A binder for this DUF4259 domain-containing protein from a Flavobacteriales bacterium faces a mixed surface: aromatic and aliphatic side chains lie among acidic ones, on both helices and loops. It has to cover the greasy parts without stranding polar groups away from water. Nothing here is measured in a lab; the structures and the effects of substitutions are all computed.

Target sequence: MGAWGTGIFDDDTAYDVLLSLSLADPLEQIEEWFANVADVDHLEYTDGQCVLVSGAVIDAALNGTEYPCDDAETLAEVVTAVKHADPTRLRPVAVMHLERILGDSSELRELWEENEALFAEWEAGIEALIHRLR

Starting binder, 83 residues: SEKARLEARIRELQREIAALDAEYGPRLAELAPMRSSSEGNRVFKEVNREYLRQAYKLSYQLFNAQVELEQVRIELARSGLNQ

This is the structural model for those sequences.
């Protein structure tokens, strides 16, 4: 429960999100989460985690980016499924929501801002993900 | 001292997490067998969602305090004031 580093899979909630993707059609699940957050102004912590994991999976599928992950087998299965479904058309919406995580109405940002030592590292990791998806 | 303040904060957060687990653990254990029904599962999910909402805030605060304490320990080691 909670985080132990700045990486996307350094958080217990990220594994719950990954499990949810593995039990569904993962590209359809990602689309549903993006649709769900489109109508809210404030991204709650769980919404932020869904967006982050979805972005990472799209990035891994399109760009081959490696994400350190304690459940590498499940991540690889999800990435393979997303790659076969071709997530290319989701890049713009993924970027939009990832930018919201770094914005003023993000609970995940509020939590990380309290960590003066690691905030810049966390922020930079997400900015790099955004850059790769643009 | 800064070190002592952070150590006390960490102990307080650990106690709060333990208290949260003690409050929700028995409730979730009672609800778990009721998950076979649609209504029992709905109630379980509601209680579990509220537990997790509180738990992640405390665990982020604990992680942040632990990182801050480690920075203080590094600074003390560099200045020769290890305590």
């Amino acid at each position: 429960m909670g985080a132990w580093g700045t990486g996307i899979f350094d958080d217990d909630t990220a594994y719950d999100v990954l499990l949810s993707l593995s039990l569904a059609d993962p590209l359809e699940q990602i689309e549903e989460w993006f649709a769900n957050v489109a109508d809210v102004d404030h991204l709650e912590y769980t919404d932020g985690q869904c967006v982050l994991v979805s972005g990472a999976v799209i990035d891994a599928a399109l760009n081959g980016t490696e994400y350190p992950c304690d459940d590498a087998e499940t991540l690889a299965e999800v990435v393979t499924a997303v790659k076969h479904a071709d997530p290319t058309r989701l890049r713009p919406v993924a970027v939009m929501h990832l930018e919201r995580i770094l914005g003023d109405s993000s609970e995940l940002r509020e939590l990380w801002e309290e960590n003066e030592a690691l905030f810049a590292e966390w922020e930079a990791g997400i900015e790099a993900l955004i850059h790769r998806l643009r | 001292s800064e070190k002592a303040r952070l150590e006390a904060r960490i102990r307080e957060l650990q106690r709060e997490i333990a208290a949260l687990d003690a409050e929700y653990g028995p409730r979730l254990a009672e609800l778990a067998p009721m998950r076979s029904s649609s209504e029992g599962n709905r109630v379980f999910k509601e209680v579990n969602r509220e537990y997790l909402r509180q738990a992640y805030k405390l665990s982020y605060q604990l992680f942040n305090a632990q990182v801050e304490l480690e920075q203080v320990r590094i600074e003390l080691a560099r200045s020769g004031l290890n305590q």

The binder meets the target through its second helix. Substitutions always refer to the binder, and each design is compared with the working design, the best one so far.

## Design 1: E68N

Flagging E68N as probably tighter than the starting binder. On helix 2, E68 has no lasting contact, whereas N68 hydrogen-bonds to the backbone of target E114 and E116. A neutral amide can donate hydrogen bonds, which a carboxylate cannot, and probably sits more comfortably beside these acids. E68N enters the working design.

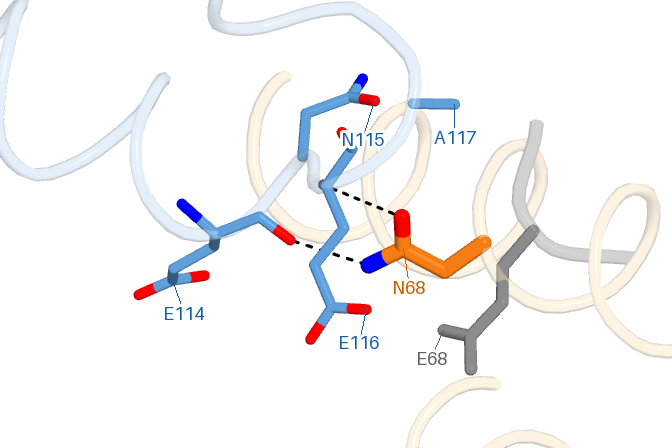
E68N near target E114, N115, E116 and A117, with the old side chain gray, the new one orange and target residues blue. In every panel, a dashed line is a polar contact in that particular model; the text counts only contacts that most of the models share.

## Design 2: Y56H

Predicted binding with Y56H holds about level. Y56 lies against target M1, D12, T13 and Y45. The smaller histidine ring keeps M1 and Y45, loses D12 and hydrogen-bonds to T13, plausibly an even trade of packing for a polar contact. The working design keeps tyrosine.

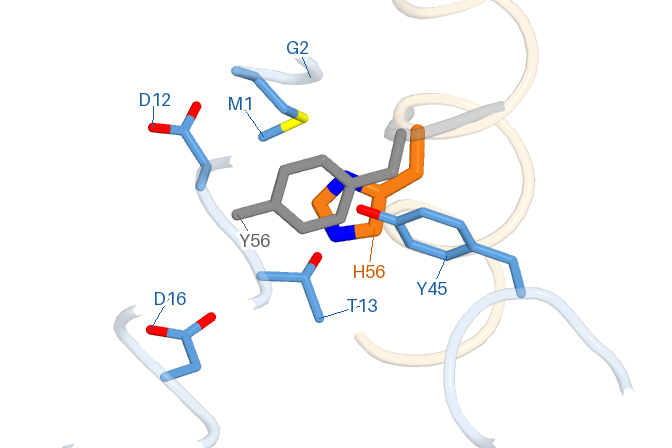
Y56H with target M1, D12, T13 and Y45.

## Design 3: Y60M+Q61R

My guess from the models is that Y60M+Q61R strengthens binding. Y60 contacts target A3, D11, L108, L111 and W112, with hydrogen bonds to D11 and Q49; M60 retains only the packing on L111 and W112. Next door, Q61 merely grazes target L111 and E114, while R61 rests on L111 and forms a salt bridge with E114.

The new charge pair may outweigh the lost tyrosine contacts, or flexible methionine may simply fit better. The two effects cannot be separated here, and both substitutions carry forward.

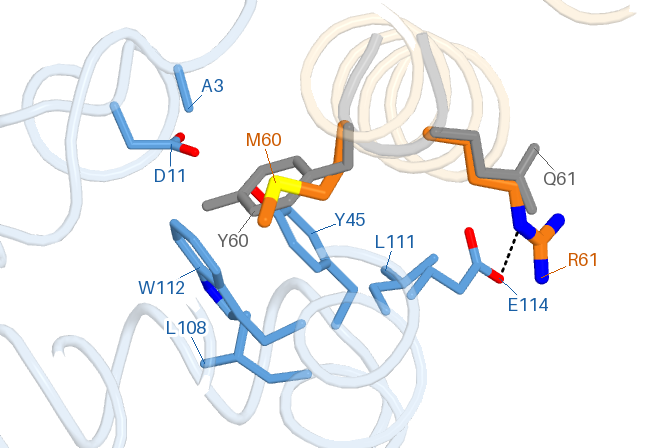
Y60M+Q61R with target D11, L111, W112 and E114.

## Design 4: N64E

The binder is altered by N64E, and its predicted grip is greatly loosened. N64 hydrogen-bonds to the backbone of target L111 and to N115, and nestles against E114 and N115. Glutamate is longer, cannot donate those bonds and brings negative charge toward E114. That is a likely explanation, though the variant yields no reliable bound structure to inspect. N64 stays.

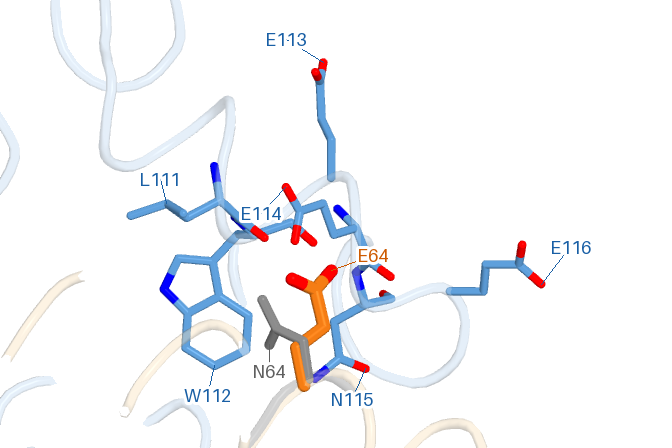
N64E, overlaid on the earlier design's pose, with target L111, E114 and N115.

## Design 5: F63D

Provided F63D is present, the binder's hold is expected to loosen sharply. F63 fills a largely nonpolar patch formed by target A3, W4, W112 and L118, and D63 makes no consistent contact. Binder M60 picks up target L108, but Y56 and S59 lose target M1, and N64 loses E114. A small charged group seems a poor replacement for a ring among tryptophans, so F63 stays.

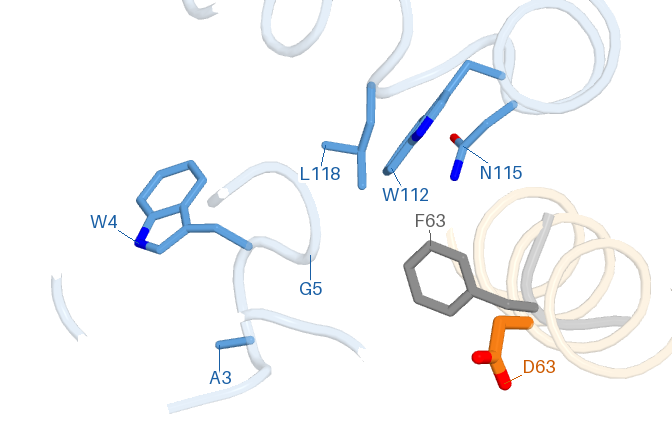
F63D with target A3, W4, W112 and L118.

## Design 6: N64K+V67L

Flagging N64K+V67L as probably far looser than the working design. The pair replaces both the hydrogen-bonding N64 and V67, which sits against target N115 and L118, and no dependable pose results. Both new side chains are larger, so crowding is plausible, but neither can be blamed individually. Neither is kept.

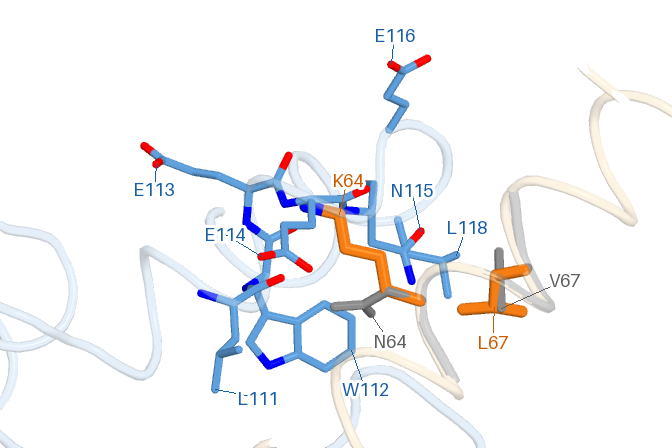
N64K+V67L, overlaid on the earlier design's pose, with target L111, N115 and L118.

## Design 7: V67P

Predicted binding with V67P worsens greatly. Where valine packs against target N115 and L118, proline only brushes N115 and A117. Binder F63 also loses target L118, and K57 loses Y45. Proline lacks the backbone NH that a helix needs, so it probably distorts the segment presenting these side chains. It is dropped.

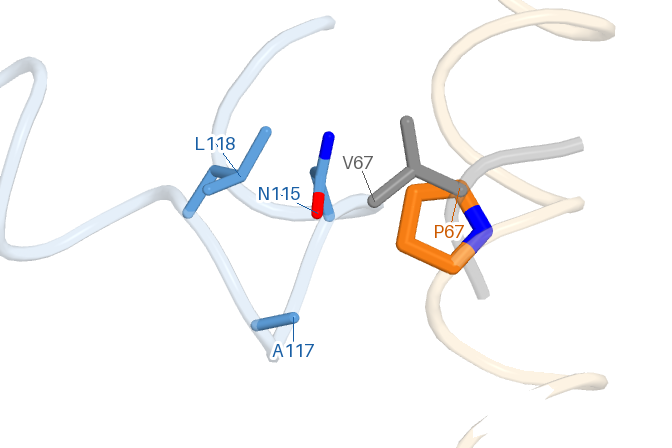
V67P with target N115, A117 and L118.

## Design 8: L52F+N64D

My guess is that L52F+N64D severely weakens predicted binding. L52 only skims target M1, while N64 is central, and the variant cannot be placed with confidence. Aspartate has nearly the shape of asparagine but lacks its donor group, which fits the idea that the amide matters. The bulkier F52 could also contribute. Both are discarded.

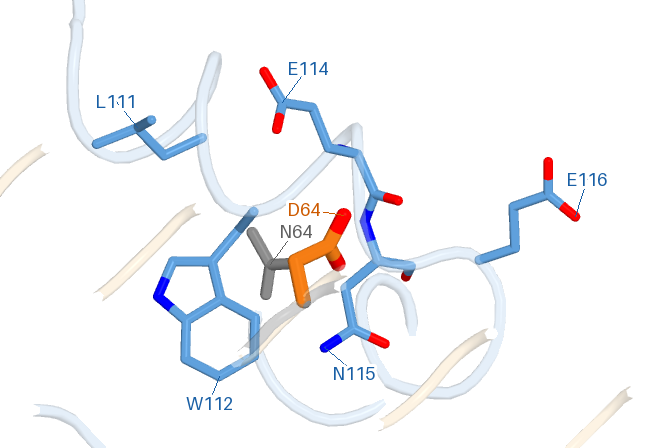
N64D, overlaid on the earlier design's pose, with target L111, E114 and N115.

## Design 9: N64L

The binder is altered by N64L, which leaves its modelled grip much looser. Leucine packs against target L111 and W112 but gives up the hydrogen bonds to L111 and N115. Binder N68 gains a hydrogen bond and packing with target N115 while losing its bond to the E116 backbone, and V67 loses N115. With no charge introduced, this is the clearest sign that the position needs polar partnering. N64 remains.

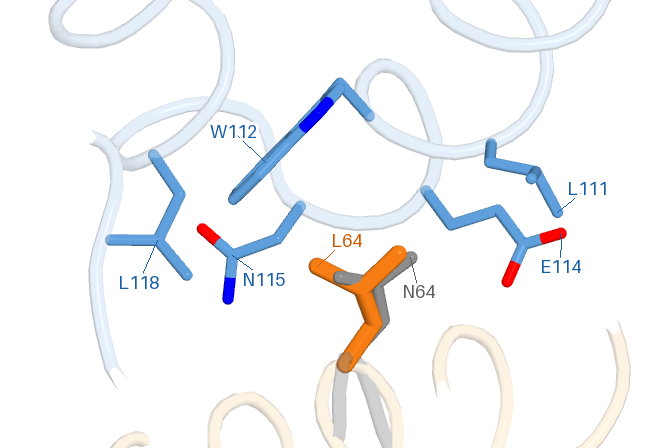
N64L with target L111, W112 and N115.

## Design 10: M60R+R61H

With M60R+R61H present, the hold is predicted to loosen drastically, and no trustworthy pose emerges. A charged group replaces the methionine lying on target L111 and W112, and a shorter, mostly neutral histidine replaces the arginine paired with target E114. Either could be responsible, and neither carries forward.

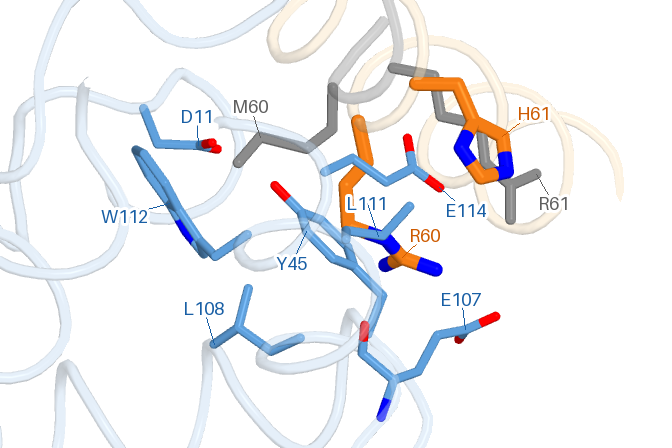
M60R+R61H, overlaid on the earlier design's pose, with target L111, W112 and E114.

## Design 11: M60I

Flagging M60I as probably looser than the working design. Isoleucine keeps target L111 but exchanges W112 for Y45, and binder N64 loses its packing on target E114. Both side chains are hydrophobic, so shape is the likely issue: unbranched methionine may reach the tryptophan more easily. M60 stays.

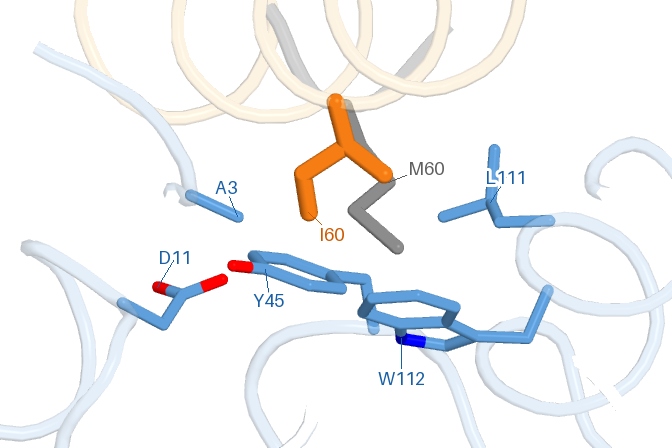
M60I with target Y45, L111 and W112.

## Design 12: V67S

Predicted binding with V67S improves. Serine keeps valine's contact with target L118 and turns the packing on N115 into a hydrogen bond. Binder F63 also gains target G5, while N68 gains packing on N115 and a bond to the A117 backbone. The small hydroxyl side chain may let the helix settle closer to this loop. V67S joins the working design.

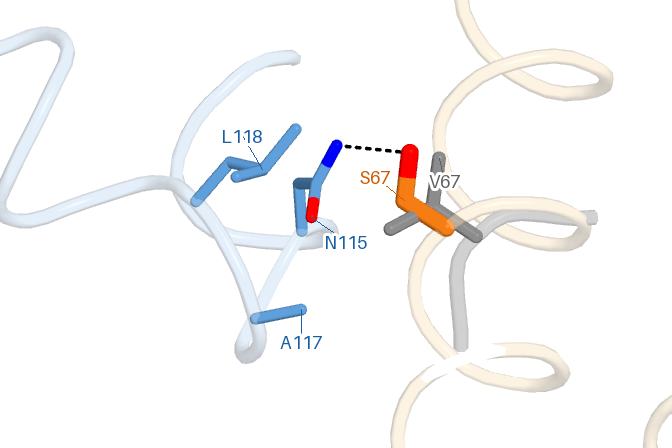
V67S with target N115, A117 and L118.

## Design 13: K45Q

My guess is that K45Q leaves predicted binding essentially unchanged. This position lies on helix 2, but neither lysine nor glutamine makes a persistent target contact, so losing the charge apparently costs little. K45 stays.

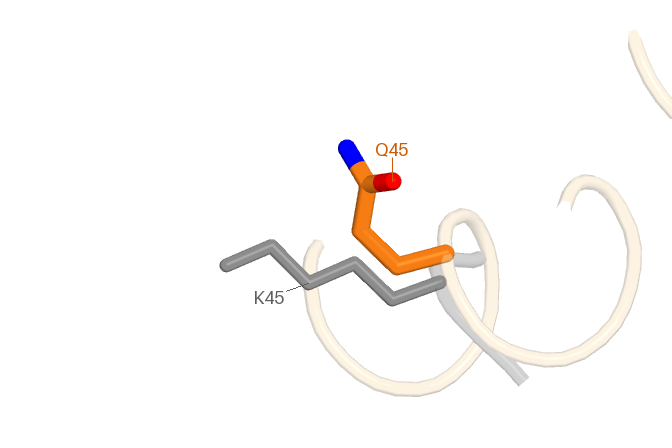
K45Q, with no target residue close enough to draw.

## Design 14: R15A+E23Q

The binder is altered by R15A+E23Q, and its computed grip stays about as it was. Both positions are on helix 1 and have no stable contact with the target before or after, which fits the flat result. The pair is not adopted.

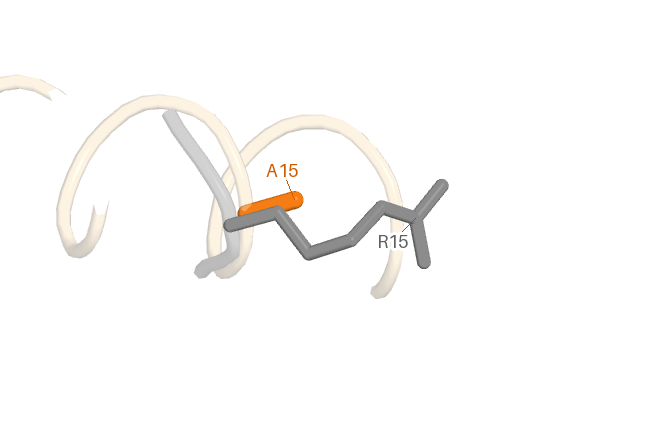
R15A, with no target residue near enough to show.

## Design 15: R61N

Provided R61N is present, the hold is expected to loosen substantially. Asparagine loses the salt bridge to target E114 and scarcely reaches L111. Binder K57, N68 and Q71 also lose their packing on target Y45, N115 and A117, respectively. Arginine probably does two jobs, covering the leucine with its long stem and pairing its tip with the acid. It stays.

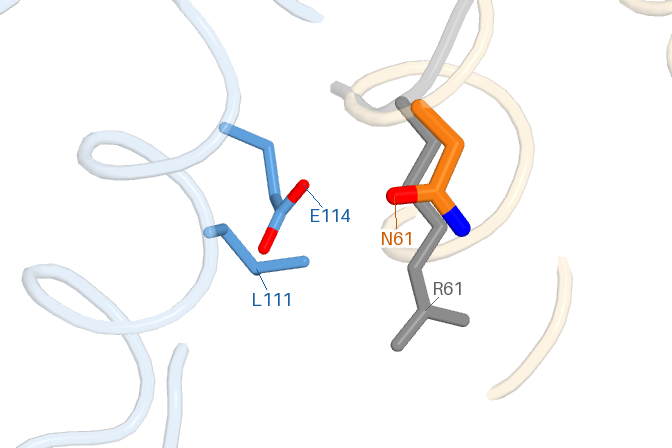
R61N with target L111 and E114.

## Design 16: F63D

Flagging F63D, now alongside S67, as probably far looser than the working design. The ring's contacts with target A3, W4, G5, W112 and L118 give way to one with G2. Binder M60 gains target Y45, but N64 loses E114 and S67 loses L118. The patch again appears to need a large nonpolar partner, and F63 is retained.

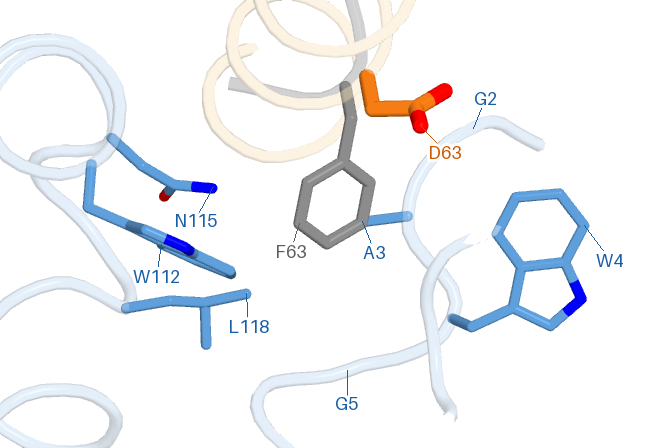
F63D with target G2, A3, W4, G5, W112 and L118.

## Design 17: R61T

Predicted binding with R61T worsens. Threonine makes only glancing contact with target L111 and E114, with no salt bridge. Binder Y56 gains target T46, while K57 loses Y45. Like asparagine, threonine seems to lack the necessary reach and charge, though the contacts do not clearly explain its milder penalty. R61 stays.

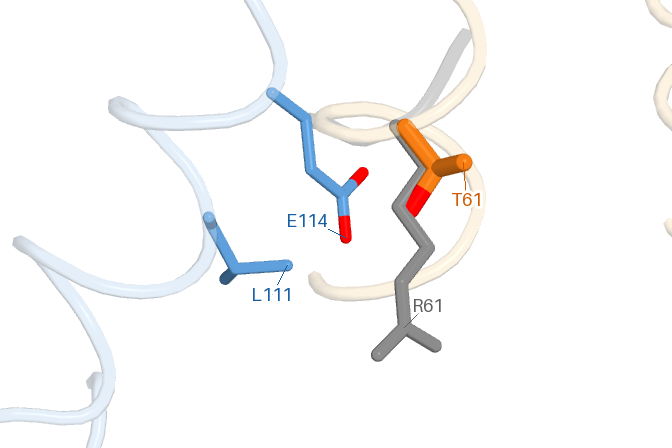
R61T with target L111 and E114.

## What this target wants

The best overall is design 12, carrying Y60M+Q61R+V67S+E68N, with a confidently modelled interface and far better predicted binding than the start.

Final sequence: SEKARLEARIRELQREIAALDAEYGPRLAELAPMRSSSEGNRVFKEVNREYLRQAYKLSMRLFNAQSNLEQVRIELARSGLNQ

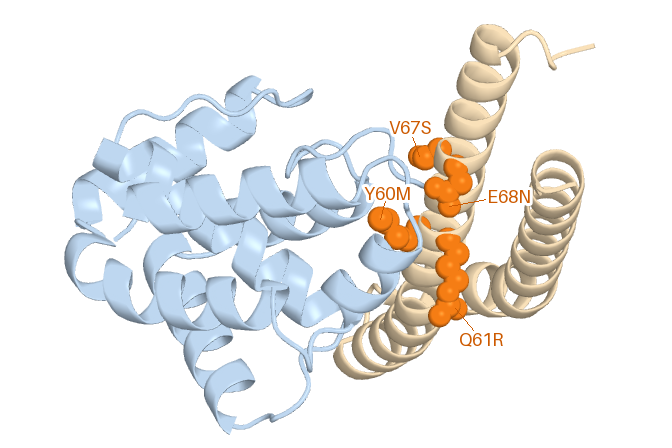
The final complex, with the target pale blue, the binder pale orange and side chains that differ from the start as orange spheres.

The predictions favor a nonpolar center on helix 2: F63 against target A3, W4, G5, W112 and L118, and flexible M60 against L111 and W112. Beside it they favor a long, positive side chain at binder 61 for target E114. Binder K57 similarly pairs with target E107, though it is never varied. At binder 56, tyrosine and histidine do about equally well against target M1 and Y45.

Along target residues 111 to 117, the predictions favor compact, neutral hydrogen-bonding groups. Binder N64 engages the L111 backbone and N115, S67 engages N115, and N68 engages the backbone of E114, E116 and A117.

They argue against replacing N64, putting an acid at binder 63 or proline at 67, swapping M60 for branched isoleucine, and shortening R61 to a neutral residue. The substitutions tried away from the interface make little predicted difference.